Engineer: The target is the CRISPR-associated endoribonuclease Cas2 from Methanosarcina acetivorans.

Target sequence: MYVVIVYDVGVERVNKVRSFLREYMNWVQNSVFEGELTKAEFLKIKSRLKELIQESSDHIIFYSSRDRKYLGIEDLGTPKADTSNII

Starting nanobody: QVQLVETGGGLVQPGGSLRLSCTASGYTSGEIALNWVRQAPGKGLEWLSGILIVLDMIYYVDSVKGRFTISRDNAKNTLYLQMNSLQPDDTAVYFCARIYLRESTGSARIYWGQGTQVTVSS

Backbone model:
Amino acid sequence: MYVVIVYDVGVERVNKVRSFLREYMNWVQNSVFEGELTKAEFLKIKSRLKELIQESSDHIIFYSSRDRKYLGIEDLGTPKADTSNII
Amino acid sequence: QVQLVETGGGLVQPGGSLRLSCTASGYTSGEIALNWVRQAPGKGLEWLSGILIVLDMIYYVDSVKGRFTISRDNAKNTLYLQMNSLQPDDTAVYFCARIYLRESTGSARIYWGQGTQVTVSS
């Protein structure tokens, strides 16, 4: 499966996240990795990232697809959307 | 800082159409991705569609594929969502989420608009 990872993590954790992802994936630019992964590798990466981040302040977005034309999406951590407009 | 303003929400009948806009001000370089996200009453965030600029890719979730079209106008720094064939279960607050690289930290930063209400009801 093809995966793209974009991360919004604190400065104290960003180097550990980057170093970990480099073991499995291709660096595109700071905060962005991509690669072909097995489902097992993707699950392992998500589990390890959950351990490395502070979920209350960090956010990671995962794009995944069987091809590169269409990506599914999921996230880990706390979205920072202002929901005050919901009644 | 980046400020985002969503417009174009409103009340529409089933089968109707709306076009949402998200205009950014305080522009910074390093755009990574542009996204539309919604939150239905009593539910969590649902990421609907986006432009992954750094890899030149567009995504749609299955529930909106074929009905919604994402686009942008770089000159106006505006992201659009054309929503057709709207149904009552599309009722939600719609948010623009824009992702930029923060060079100083080597990490992304996600900026959110305040949202615009879309209500689909007869």

Analyst: All structures and binding effects discussed here are computed predictions, not measurements.

Engineer: Numbering each chain sequentially, what happens with glutamine in place of the binder's Met57, in CDR2?

Analyst: Computed binding goes down. Methionine lies against the target's Tyr2 and Leu71, while glutamine keeps only Leu71. A polar amide probably suits this hydrophobic patch less well. The starting design remains the parent.

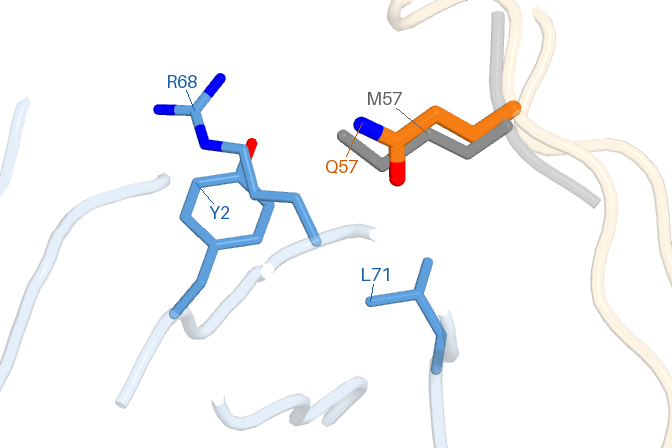
Glutamine (orange) in place of Met57 (gray), with target Tyr2, Arg68 and Leu71 in blue. Only one of the repeated predictions is pictured each time, with dashes for its possible hydrogen bonds; some don't hold up in repeat predictions, and the text doesn't count them.

Engineer: And isoleucine in place of Leu55, in the same loop?

Analyst: It is predicted to be harmless, with no gain, so the parent stays. Both side chains touch target Val4, and isoleucine trades target Val28 for Tyr2, apparently an even exchange.

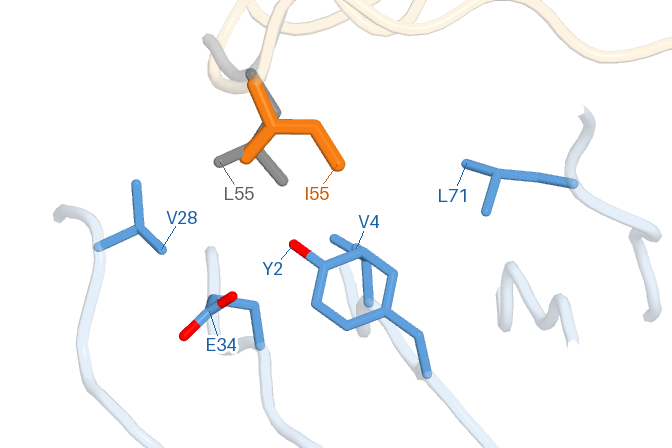
Isoleucine in place of Leu55, with target Tyr2, Val4 and Val28.

Engineer: What about leucine in place of Ile32 in CDR1, together with isoleucine in place of Leu52 in CDR2?

Analyst: The pair is predicted to be harmful and is dropped. Position 32 keeps target Val32 but exchanges Val6 for Gln29, while position 52 still meets target Val4 and Tyr63. The binder's Ser107 also loses its hydrogen bond to the backbone of target Tyr7. Those losses may matter, but neither change is tested alone.

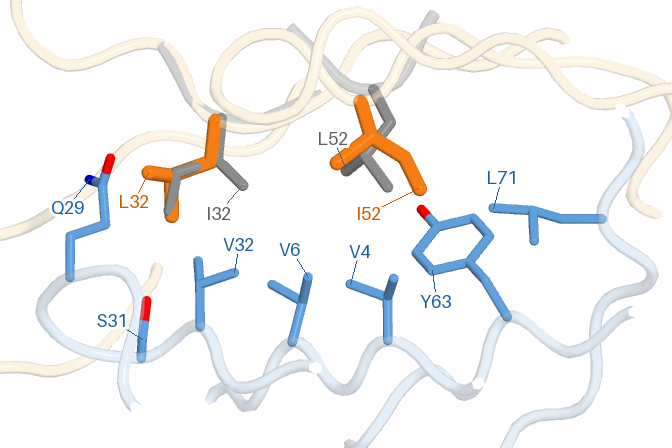
Leucine in place of Ile32 and isoleucine in place of Leu52, with target Val4, Val6, Gln29, Val32 and Tyr63.

Engineer: Suppose isoleucine in place of Leu52 comes with alanine in place of Ile99, in CDR3?

Analyst: Computed binding goes up sharply, and this variant becomes the parent. Ile52 retains target Val4 and Tyr63. Ile99 rests on target Ile61, whereas alanine only grazes Val6. The binder's Trp47 gains target His59 and Asp75, and its Val54 gains target Val28. A smaller residue may let the surfaces settle together, though the credit belongs to the pair.

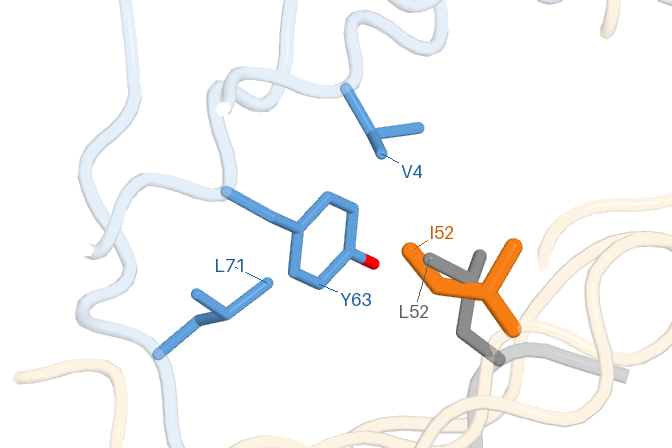
Isoleucine in place of Leu52, with target Val4, Tyr63 and Leu71.

Engineer: How does valine in place of Ala108, in CDR3, fare?

Analyst: Computed binding falls, so alanine stays. Ala108 makes a backbone-to-backbone hydrogen bond with target Tyr7. Valine touches target Ser31 instead, and the binder's Ser107 loses its own bond to Tyr7. The branched side chain probably pushes the loop off that strand.

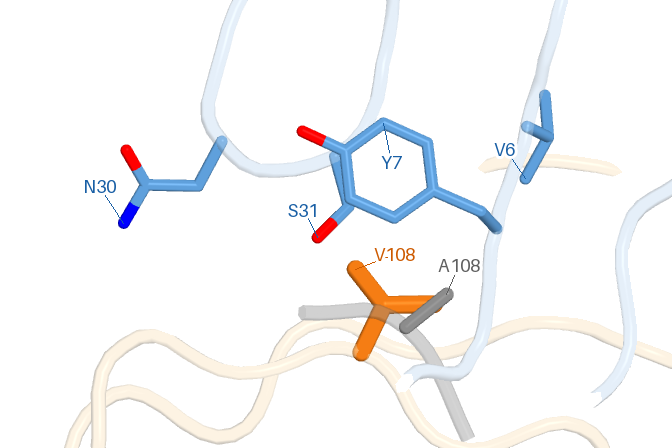
Valine in place of Ala108, with target Val6, Tyr7, Asn30 and Ser31.

Engineer: What does valine in place of Leu34, in CDR1, do?

Analyst: It is predicted to be helpful and joins the parent. Neither residue makes lasting contact with the target, and the binder's Val54 loses target Val28 and Gln29, so the contacts do not explain the gain.

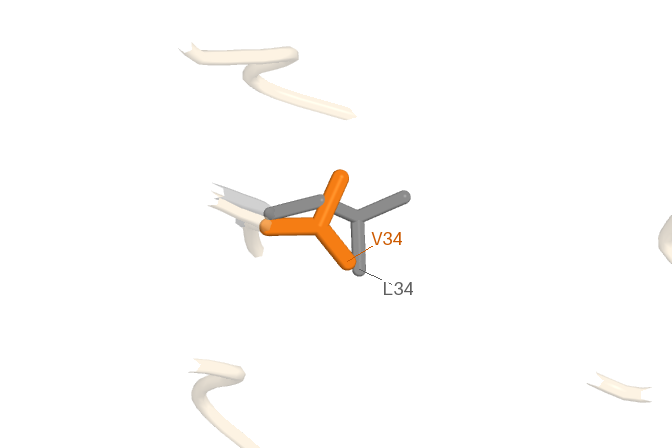
Valine in place of Leu34, with no target residue near enough to draw.

Engineer: Back in CDR2, what about leucine in place of Met57?

Analyst: Computed binding goes up, and Leu57 is carried forward. Like methionine, it sits against target Tyr2. The binder's Val54 regains target Gln29, and its Lys65 bonds to the backbone of target Arg68. Leucine may help by being less flexible than methionine while staying hydrophobic, unlike glutamine.

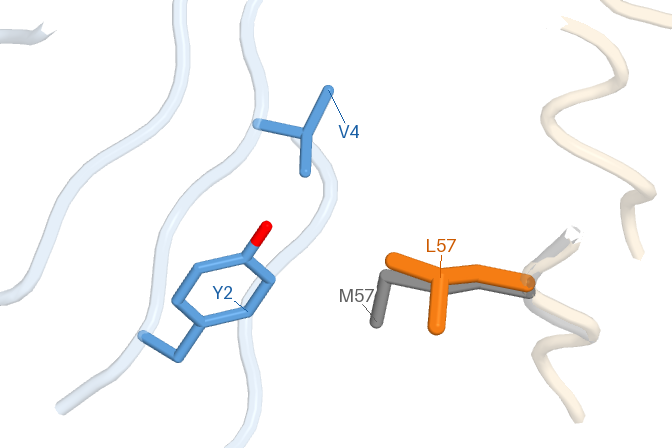
Leucine in place of Met57, with target Tyr2 and Val4.

Engineer: And leucine in place of Gly106, in CDR3?

Analyst: Computed binding holds about level, so the parent keeps glycine. Glycine only brushes the target, whereas leucine settles against Val14 on a target helix. However, the binder's Ile32 and Val54 both lose target Val32, which may cancel the benefit.

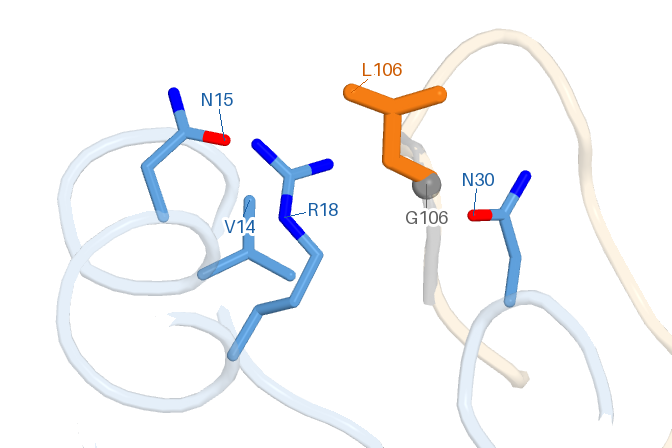
Leucine in place of Gly106, with target Val14, Asn15, Arg18 and Asn30.

Engineer: What follows from lysine in place of Arg109, also in CDR3?

Analyst: The change is predicted to be harmful and is not kept. Both residues form a salt bridge with target Asp82. Arginine also lies along target Lys80, whereas lysine just brings a like charge near it. Arginine's more diffuse charge may be easier to accommodate there.

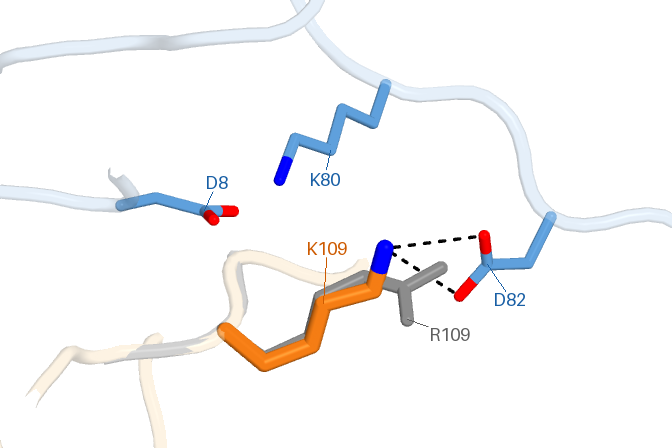
Lysine in place of Arg109, with target Asp8, Lys80 and Asp82.

Engineer: How about tryptophan in place of Asn35, in CDR1?

Analyst: Computed binding drops, and asparagine stays. Tryptophan preserves the contact and hydrogen bond with target Tyr63 and adds Ile61. But the binder's Ile32 loses target Val6 and Val32, and its Val54 also loses Val32, suggesting that the bulky ring displaces its neighbours.

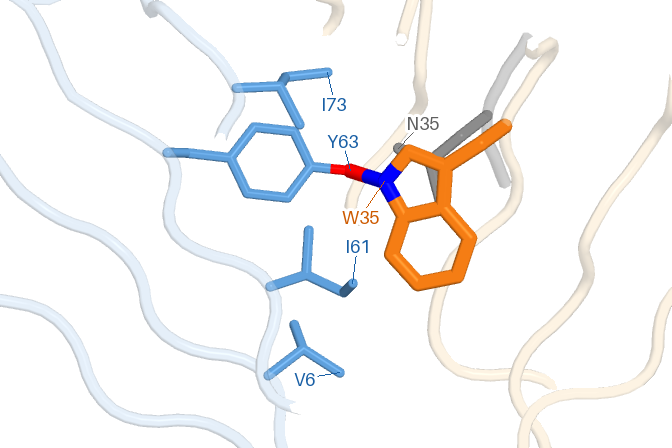
Tryptophan in place of Asn35, with target Val6, Ile61, Tyr63 and Ile73.

Engineer: What of methionine in place of Val34 in CDR1, with threonine in place of Ile53 in CDR2?

Analyst: Together they send computed binding down, leaving the parent unchanged. Neither position steadily touches the target, before or after. Elsewhere, binder Asn35 loses its packing against target Tyr63, and binder Leu57 leaves target Tyr2. The effect looks indirect and cannot be assigned to either change.

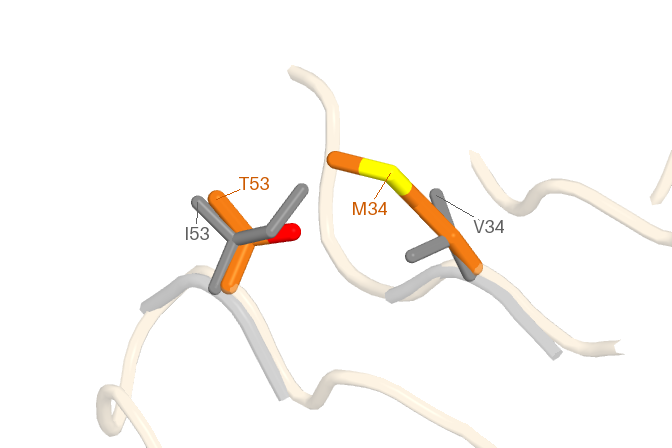
Methionine in place of Val34 and threonine in place of Ile53, with no target residue near enough to draw.

Engineer: And serine in place of Leu101, in CDR3?

Analyst: This is predicted to be harmless, but no better, so leucine stays. Leucine leans on target Asn30, while serine hydrogen-bonds to it. That polar loop residue seems to accept either partner.

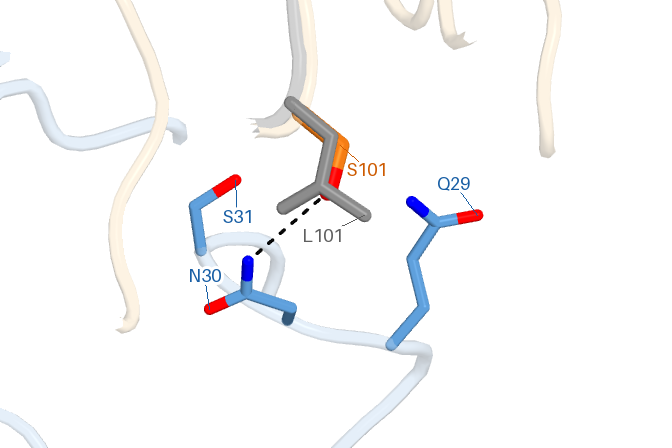
Serine in place of Leu101, with target Gln29, Asn30 and Ser31.

Engineer: What happens with glutamine in place of Ala108?

Analyst: Computed binding goes down steeply, and the variant is set aside. Alanine bonds to the backbone of target Tyr7, but with glutamine the binder cannot be placed reliably, so its contacts are unknown. Taken with valine, this suggests there is little room here.

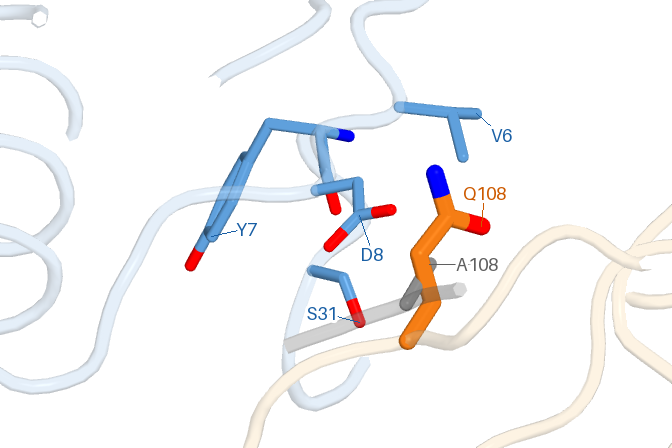
Glutamine in place of Ala108, with target Val6, Tyr7, Asp8 and Ser31.

Engineer: And phenylalanine in place of Tyr59, in CDR2?

Analyst: Computed binding is essentially unchanged, and the parent keeps tyrosine. The ring still meets target Tyr63, Ser64 and Ile73, though it loses Leu71. The hydroxyl appears dispensable.

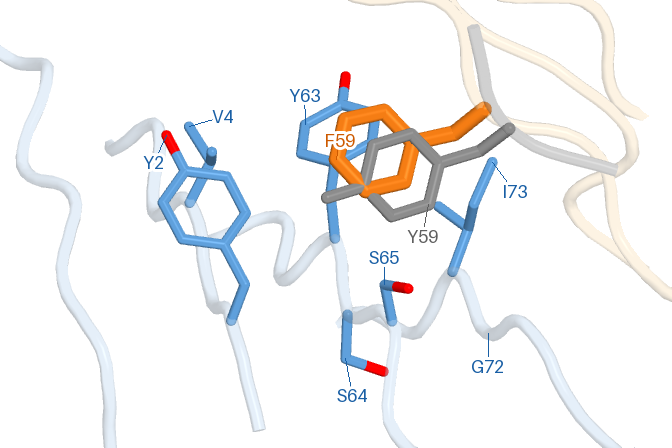
Phenylalanine in place of Tyr59, with target Tyr63, Ser64 and Ile73.

Engineer: Which design comes out best overall?

Analyst: The one carrying Val34, Ile52, Leu57 and Ala99. Its computed binding is far above the starting design's, and its interface is predicted with confidence.

Final sequence: QVQLVETGGGLVQPGGSLRLSCTASGYTSGEIAVNWVRQAPGKGLEWLSGIIIVLDLIYYVDSVKGRFTISRDNAKNTLYLQMNSLQPDDTAVYFCARAYLRESTGSARIYWGQGTQVTVSS

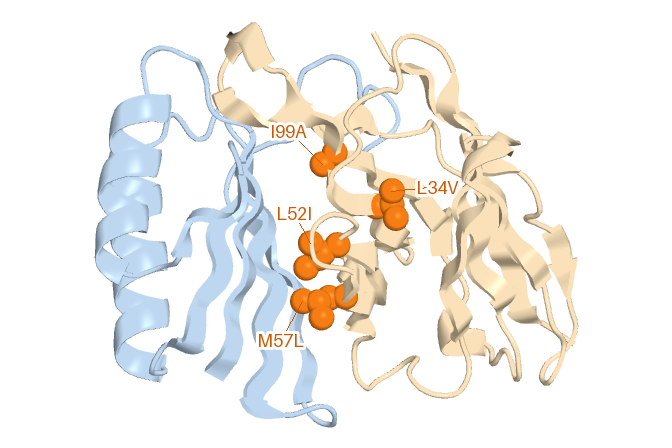
The final complex, with the target pale blue, the binder pale orange and the side chains that differ from the start as orange spheres.

Engineer: What does this target want from a binder?

Analyst: The predictions favor hydrophobic cover for the target's strands. The binder's aliphatic Ile32, Ile52, Val54, Leu55 and Leu57 cover the patch around target Tyr2, Val4, Val6 and Val32. Its aromatic Trp47 and Tyr59, with Ile110 and Trp112, cover the region around target His59, Ile61, Tyr63 and Ile73. In CDR3, they favor a small Ala108, which with Ser107 bonds to the backbone of target Tyr7, and Arg109 beside target Lys80 and Asp82. They also favor Ala99 paired with Ile52, and Val34 away from the interface.

On the binder, they argue against larger residues at 108, tryptophan at 35, polar glutamine at 57 and lysine at 109. Positions 55, 59, 101 and 106 tolerate the changes tried, without a predicted gain.